Nanobody variants against a Bacillaceae DUF1428 protein

The target was a DUF1428 domain-containing protein from Bacillaceae. Its site was formed by helices and neighbouring strands, with hydrophobic side chains lying among polar and acidic ones.

Target sequence: MYTTIYIYRVKRENVESFLDINEKASEIYLANGALEDNTYLADDISGDHGCSGLVDLIDIKDNEVVLFGQTVFRNKSHCEAVMKLVNDDEEINKLFNDMTEIIDLSKVVTASFIKAVN

Starting nanobody: EVQLVESGGGLVQPGGSLRLSCAASGFTISSYGMSWVRQAPGKGLEWIGRINSKGWTVYNPSLKSLVTISRDNSKNTLYLQMNSLRAEDTATYYCATDKGVKFFWFNFDYWGQGTTVTVSS

Modelled complex:
């Protein structure tokens, strides 16, 4: 399993538009072979049990909502094949343009992970 | 062997225009998403824009009116046209292969060495 995660900081007035664009993009990723594509609203990001919270690691403004996104693939090669198909999708290009107008690209945190094996 | 070589940088006066080139070898640029990024002295990387395999572009909104990305498939070369340059556009400019993450493509597998643009009187 190979996964890519995203942490978004979205101005409150843009959250509805963000979720609409993201839902449409999700359908395209799934149609092109992504195993899962999920988006979550932050619930408790303040940390607990001696652990740091997300609030300790990233700068979150009072007018921002934090969301977590995750896209799941079989492996890195599968991710690359899906991304190639998605990147050539006309609707995805339009959704990318719409998204750049409502969120700051430099504030999106992203990382990729491989399922640890025993 | 994948290689990207940027060129066309140099000294330019404010208000001027410049076209940067990125020559690729070891792969066909029209088969991949490609991005331009820049790094001003003492600053982090700033994504400029990308072009996909079908020639569709997405730009950083703060730069959208100043830049145009294009490519010449016969020369396997990516271009960045910059207009109305200002001192804040002084940076090292890189092209990169862009395998991407959802919406935002900062996952670059291969990079050029960069070409430096200095905007000064």
């Amino acid at each position: 399993m190979y996964t890519t995660i995203y942490i978004y900081r979205v101005k409150r007035e843009n959250v509805e538009s963000f979720l609409d664009i993201n839902e449409k993009a999700s359908e395209i990723y799934l149609a092109n072979g992504a195993l899962e594509d999920n988006t979550y609203l932050a619930d408790d990001i303040s940390g607990d049990h001696g652990c740091s919270g997300l609030v300790d690691l990233i700068d979150i403004k009072d007018n921002e909502v934090v969301l977590f996104g995750q896209t799941v693939f079989r492996n890195k090669s599968h991710c690359e094949a899906v991304m190639k198909l998605v990147n050539d999708d006309e609707e995805i290009n339009k959704l990318f343009n719409d998204m750049t107008e409502i969120i700051d690209l430099s504030k999106v945190v992203t990382a990729s992970f491989i399922k640890a094996v025993n | 062997e994948v290689q990207l070589v940027e060129s066309g940088g140099g000294l330019v006066q404010p208000g001027g225009s410049l076209r940067l080139s990125c020559a690729a070898s070891g792969f066909t640029i029209s088969s991949y998403g490609m991005s331009w990024v820049r790094q001003a002295p003492g600053k982090g990387l700033e994504w400029i824009g990308r072009i996909n395999s079908k020639g569709w572009t997405v730009y950083n909104p703060s730069l959208k009116s100043l830049v145009t990305i294009s490519r010449d498939n016969s020369k396997n070369t990516l271009y960045l046209q910059m207009n109305s340059l200002r001192a804040e556009d002084t940076a090292t400019y890189y092209c990169a292969t862009d395998k991407g993450v959802k919406f935002f493509w900062f996952n670059f597998d291969y990079w050029g060495q960069g070409t430096t643009v200095t905007v000064s009187s």

No experimental measurements were involved, so all structures and binding effects are computational predictions. Numbering is sequential along each chain and follows no antibody scheme.

In the starting model, the binder's CDR2 lay along target N87 to N97, while CDR3 reached target Y6, Y29, D37 and a hydrophobic patch around F96. Each variant was made from, and compared with, the best design so far, called the reference.

T57I changed a CDR2 threonine that grazed target N93 and N97. The mutant was predicted to bind less avidly than the reference. It could not be placed reliably on the target, so the cause remained unclear.

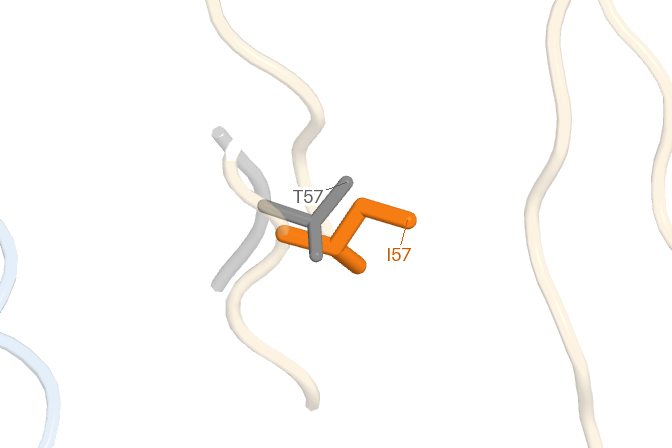
Binder T57I, old side chain gray and new one orange, with no target residue (blue in other close-ups) near enough to be drawn. Here and below, any dashes link polar atoms that lie close in one sampled model; the text follows the consensus of the predictions, so the two can differ.

R50S/N52L altered two CDR2 residues at target N87: the arginine rested against it and the asparagine hydrogen-bonded to its backbone. Swapping in the pair left a weaker predicted binder. No dependable pose emerged. Leucine cannot make a side-chain hydrogen bond, but either mutation could have been responsible.

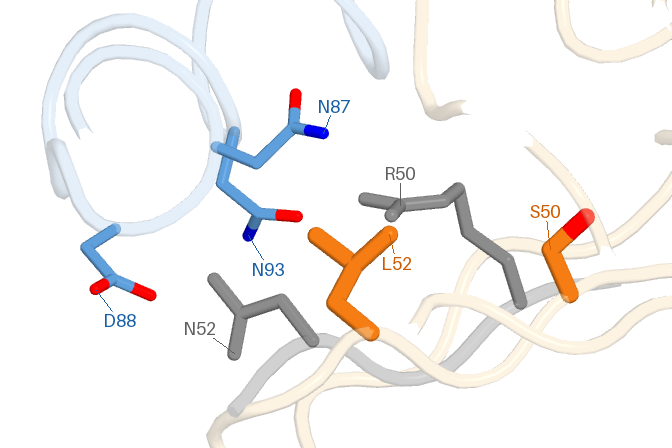
Binder R50S/N52L with target N87, D88 and N93.

V58L/D98Q enlarged a CDR2 valine lying against target F96 and N97 and neutralized a CDR3 aspartate that skimmed target N87. Binding was expected to decrease relative to the reference. The complex was too uncertain to show whether size or charge mattered.

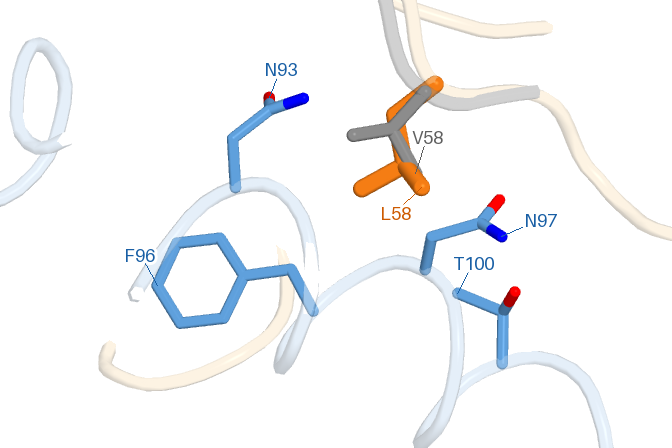
Binder V58L with target N93, F96, N97 and T100.

S31F/N52R replaced a CDR1 serine at the edge of target K84 and the CDR2 asparagine bonded to the backbone of target N87. The predicted strength of binding shrank. No clear arrangement was obtained. Both variants lacking binder N52 had fared worse, which suggested a useful hydrogen bond, although neither isolated it.

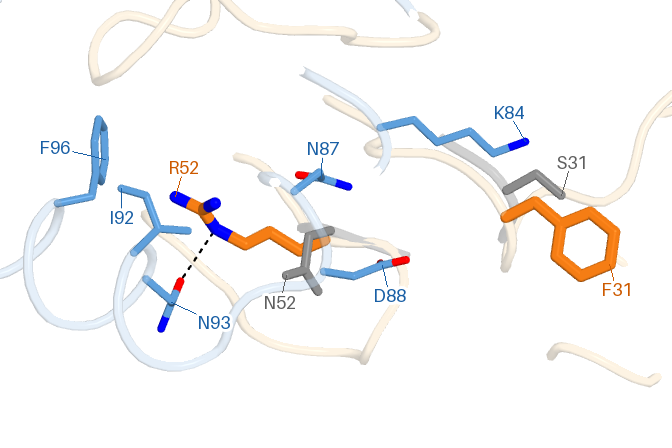
Binder S31F/N52R with target residues including K84, N87, D88 and N93.

F103V trimmed the CDR3 phenylalanine nestled among target I21, N22, A25, F96 and M99. With valine in place, the nanobody was modelled as binding worse. Its new contacts could not be established, but valine was probably too short to fill this largely hydrophobic patch.

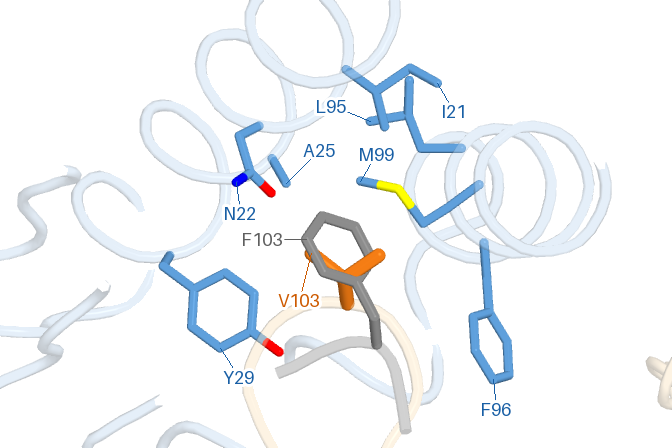
Binder F103V with target residues including I21, A25, F96 and M99.

V58F/Y59D changed adjacent CDR2 residues, the valine against target F96 and N97 and a tyrosine that brushed target T100. On evaluation, it was predicted to bind more weakly than the reference. Its placement was unresolved. Limited room at binder position 58 would fit both the leucine and phenylalanine results, though each came with a second mutation.

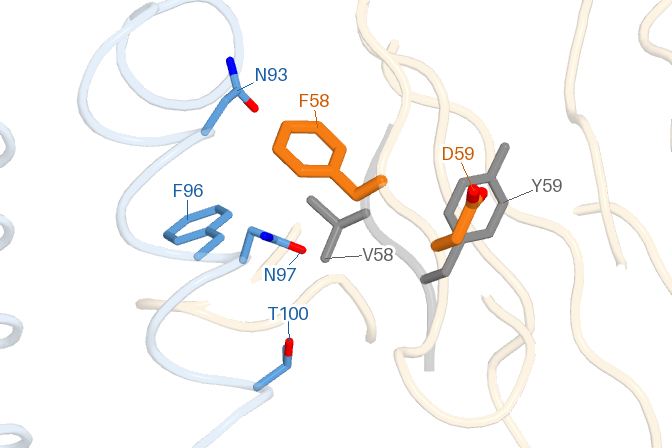
Binder V58F/Y59D with target N93, F96, N97 and T100.

W56R replaced the CDR2 tryptophan spread across target D89, E90 and N93. The mutant was expected to bind less avidly than the reference. No trustworthy complex resulted. A broad, flat ring may have suited this surface better than a flexible positive side chain, despite the two acids.

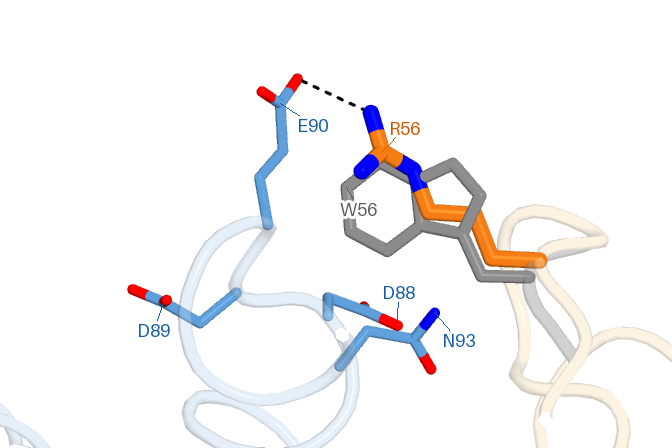
Binder W56R with target D88, D89, E90 and N93.

K54N shortened the CDR2 lysine that leaned on target D88. Swapping in asparagine gave a weaker binder in the prediction. The geometry was uncertain, but a loss of reach and positive charge beside the aspartate was a plausible cause.

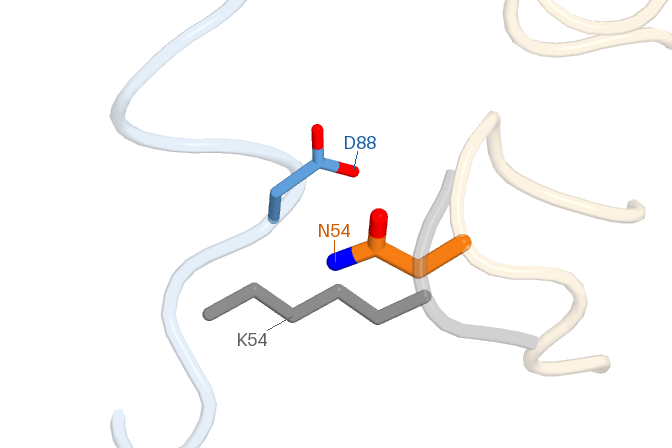
Binder K54N with target D88.

S53D changed the CDR2 serine hydrogen-bonded to target D88. Binding was expected to fall, and the starting design remained the reference. The variant had no well-defined pose. Aspartate would exchange a hydrogen-bond donor for a negative charge beside another acid, which could explain the result.

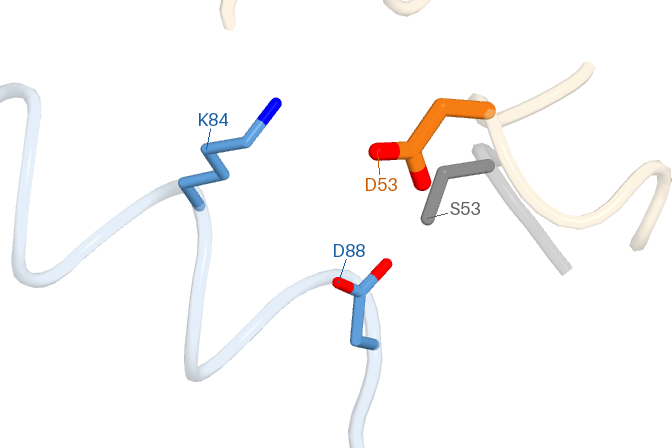
Binder S53D with target K84 and D88.

G33L/V101G added a side chain to a CDR1 glycine with no consistent target contact and removed the CDR3 side chain that met target Y6 and T110. The computed strength of binding grew, and this variant became the reference.

Binder L33 now rested on target N87, while G101 lightly touched target Y6, Y29, M83, N87 and F96. Binder K102 gained packing against target D37, and F104 against target Y6. However, binder W47 lost target L105, and binder K99 approached the like-charged target K76. Leucine may have added useful surface, or glycine may have let CDR3 settle, but their contributions were not separated.

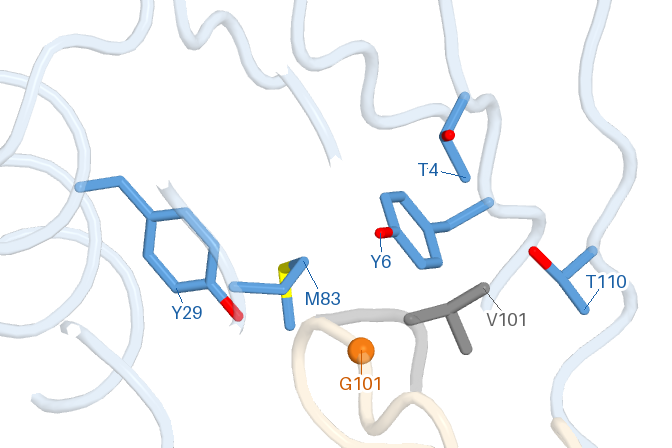
Binder V101G with target T4, Y6, Y29, M83 and T110.

F104A removed a CDR3 ring that now lay against target Y6, V108 and T110. With alanine in place, the nanobody was predicted to bind better, and the mutation was carried forward. Alanine kept all three contacts. Binder T57 gained a backbone hydrogen bond to target N97, and binder K102 reached target A25. The ring was apparently unnecessary there and may have hindered close seating.

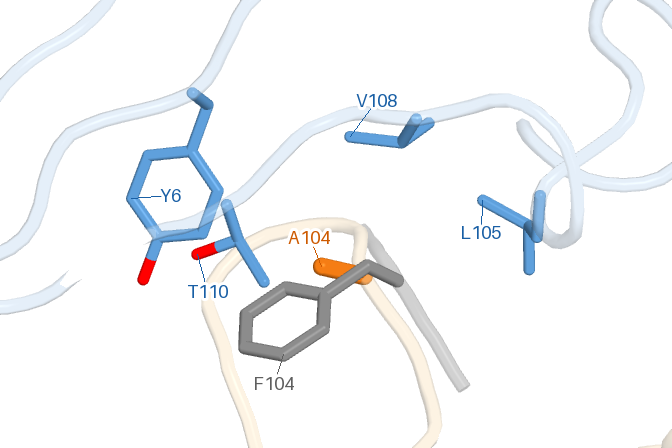
Binder F104A with target Y6, L105, V108 and T110.

Y59F took the hydroxyl from a CDR2 tyrosine in marginal contact with target N97 and T100. The variant was computed to bind about as strongly as the reference and was not retained. Phenylalanine made the same faint contacts, although binder A104 lost target T110. The hydroxyl seemed to contribute little.

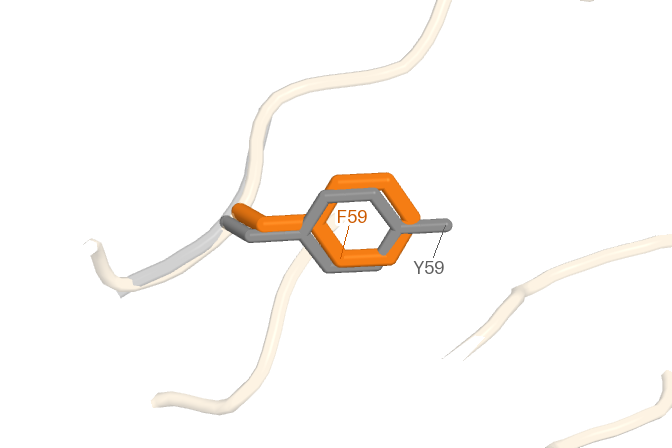
Binder Y59F, with no target residue near enough to be drawn.

K102G removed a CDR3 side chain that lay along target Y6, A25, Y29 and D37, hydrogen-bonded to N22 and formed a salt bridge with D37. The mutant was predicted to bind less avidly than the reference. Only the residue's backbone hydrogen bonds to target Y6 and Y29 survived. Binder T57 lost its bond to target N97 and binder F103 lost target L95, while binder W47 gained target F96. Lysine probably anchored the loop through both its hydrocarbon stem and its charged tip.

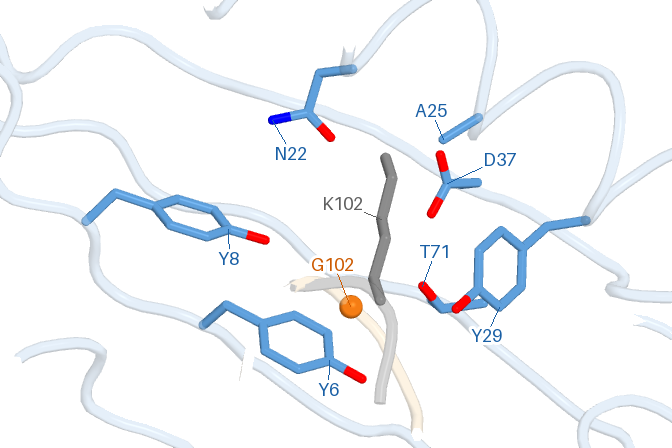
Binder K102G with target residues including Y6, N22, A25, Y29 and D37.

R50L replaced the CDR2 arginine, which in this reference lay against target F96. Swapping in leucine left a weaker predicted binder. Leucine made no lasting target contact, although binder G101 gained a backbone hydrogen bond to target Y29. Hydrophobicity apparently could not replace arginine's reach to the aromatic ring.

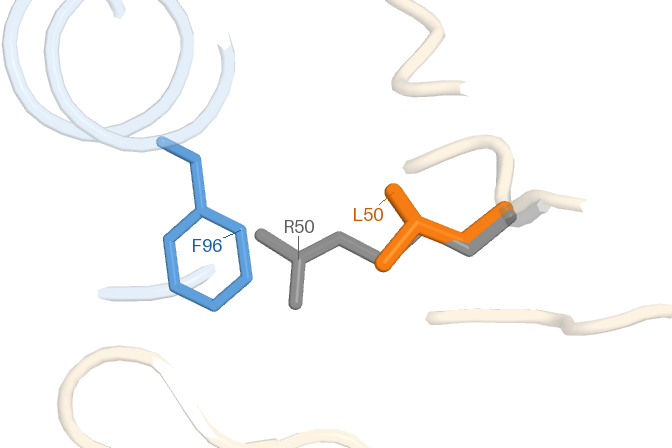
Binder R50L with target F96.

S53H put a ring on the CDR2 position that held target D88 through backbone and side-chain hydrogen bonds. Binding was expected to decrease sharply relative to the reference. Yet histidine kept both bonds and added packing against that aspartate, and binder K54 bonded to its backbone. Binder F103 lost target L95, but the contacts did not explain so large a drop.

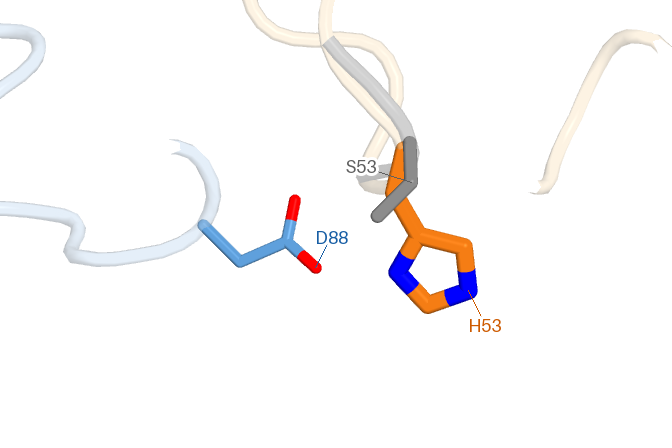
Binder S53H with target D88.

W105V reduced a CDR3 tryptophan that only grazed target L105. The modelled strength of binding grew, and the variant became the reference. Valine sat against target L105 and S106, while binder A104 lost target T110. A compact, branched side chain probably fitted this helical surface more closely than the bulky indole.

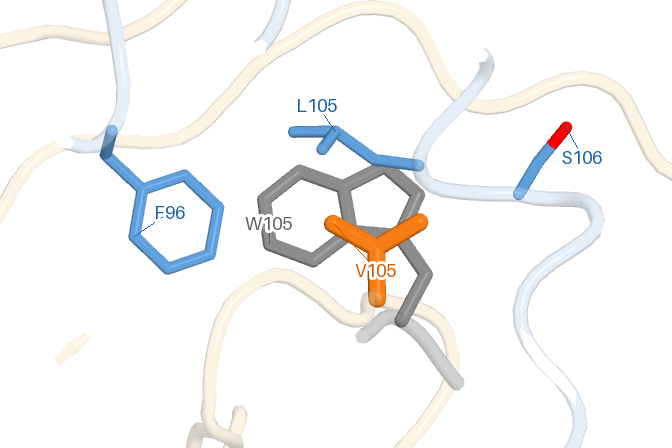
Binder W105V with target F96, L105 and S106.

T57N/F106N changed the CDR2 threonine whose backbone bonded to target N93 and N97, and a CDR3 phenylalanine resting on target S106. With both in place, predicted binding was about the same, so the reference stood. Binder N57 kept only the bond to target N97, and N106 just brushed target S106. The diminished contacts seemed dispensable, unless the two mutations offset each other.

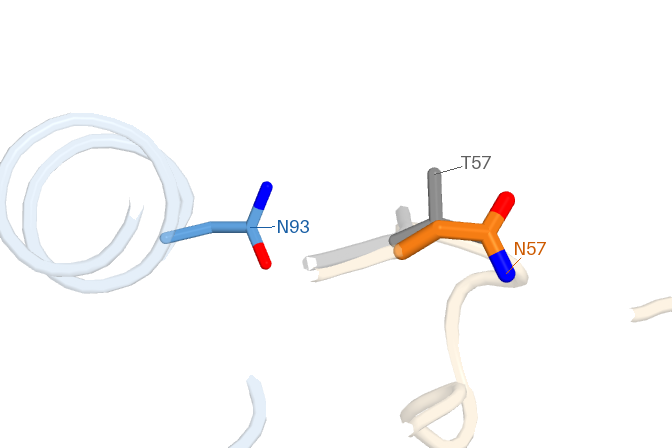
Binder T57N with target N93.

S53T/K99L altered the CDR2 serine bonded to target D88 and a CDR3 lysine whose backbone bonded to target N87. On evaluation, it was predicted to bind about as strongly as the reference and was not kept. All these bonds persisted, and threonine packed against target D88 while binder K54 ceased to. Threonine presumably preserved the hydroxyl's role, and a backbone bond would not require lysine.

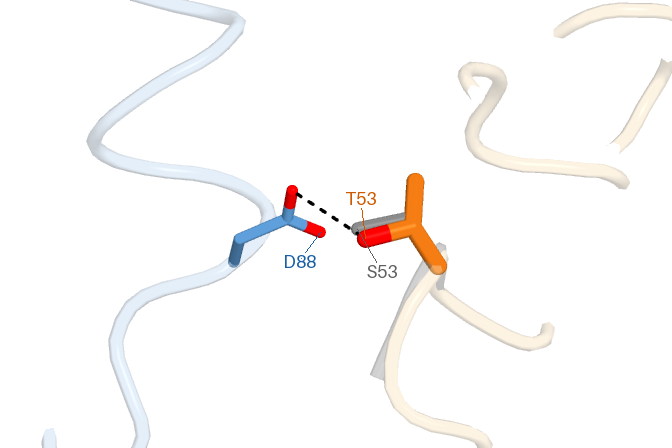
Binder S53T with target D88.

R50A cut back the CDR2 arginine lying against target F96. The mutant was expected to bind less avidly than the reference. Alanine had no stable target contact, and a new contact between binder V105 and target F96 evidently did not compensate. As with leucine, the loss of arginine's length or its guanidinium group was the likely cause.

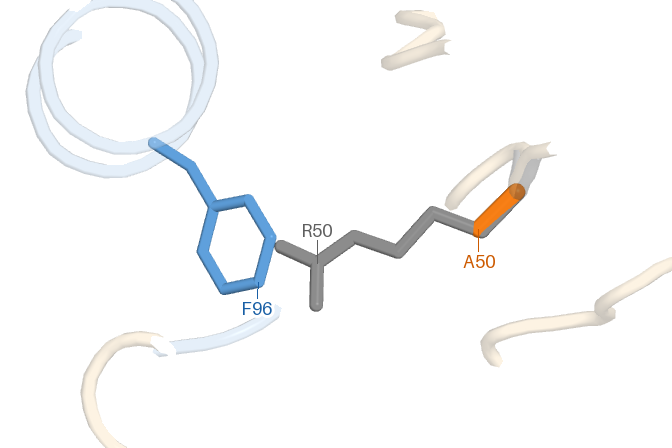
Binder R50A with target F96.

The best design overall carried G33L/V101G/F104A/W105V. It ranked far above the start in predicted binding, and its interface was modelled with confidence.

Final nanobody: EVQLVESGGGLVQPGGSLRLSCAASGFTISSYLMSWVRQAPGKGLEWIGRINSKGWTVYNPSLKSLVTISRDNSKNTLYLQMNSLRAEDTATYYCATDKGGKFAVFNFDYWGQGTTVTVSS

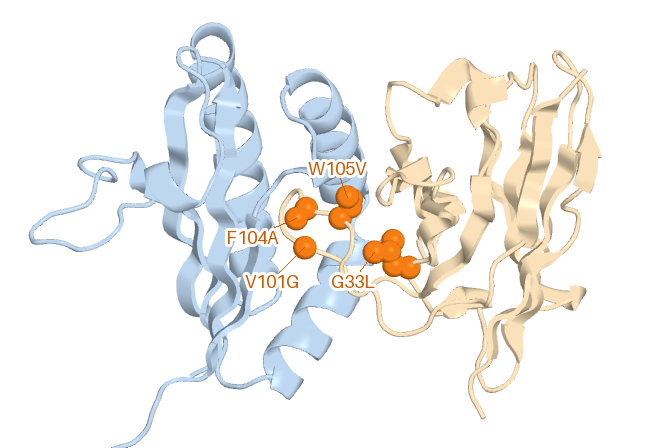
The whole final complex, target pale blue and binder pale orange, with side chains that differ from the start as orange spheres.

In CDR3, the predictions favored two large anchors among smaller neighbours. Binder K102 supplied a long, positive side chain for target Y6, Y29 and D37, and binder F103 supplied a ring for target I21, A25, L95, F96 and M99. Alanine at binder position 104 and valine at 105 were preferred to large aromatics. Glycine at 101 was favored together with leucine at 33, which met target N87.

In CDR2, the predictions favored arginine at 50 to reach target F96 and a small hydroxyl side chain at 53 for target D88. Support for keeping binder N52, K54, W56 and V58 was less firm, because their variants lacked reliable poses and N52 and V58 were never changed alone. The changes to avoid were shortening binder R50, K102 or F103, placing aspartate or histidine at 53 and, more tentatively, placing isoleucine at 57.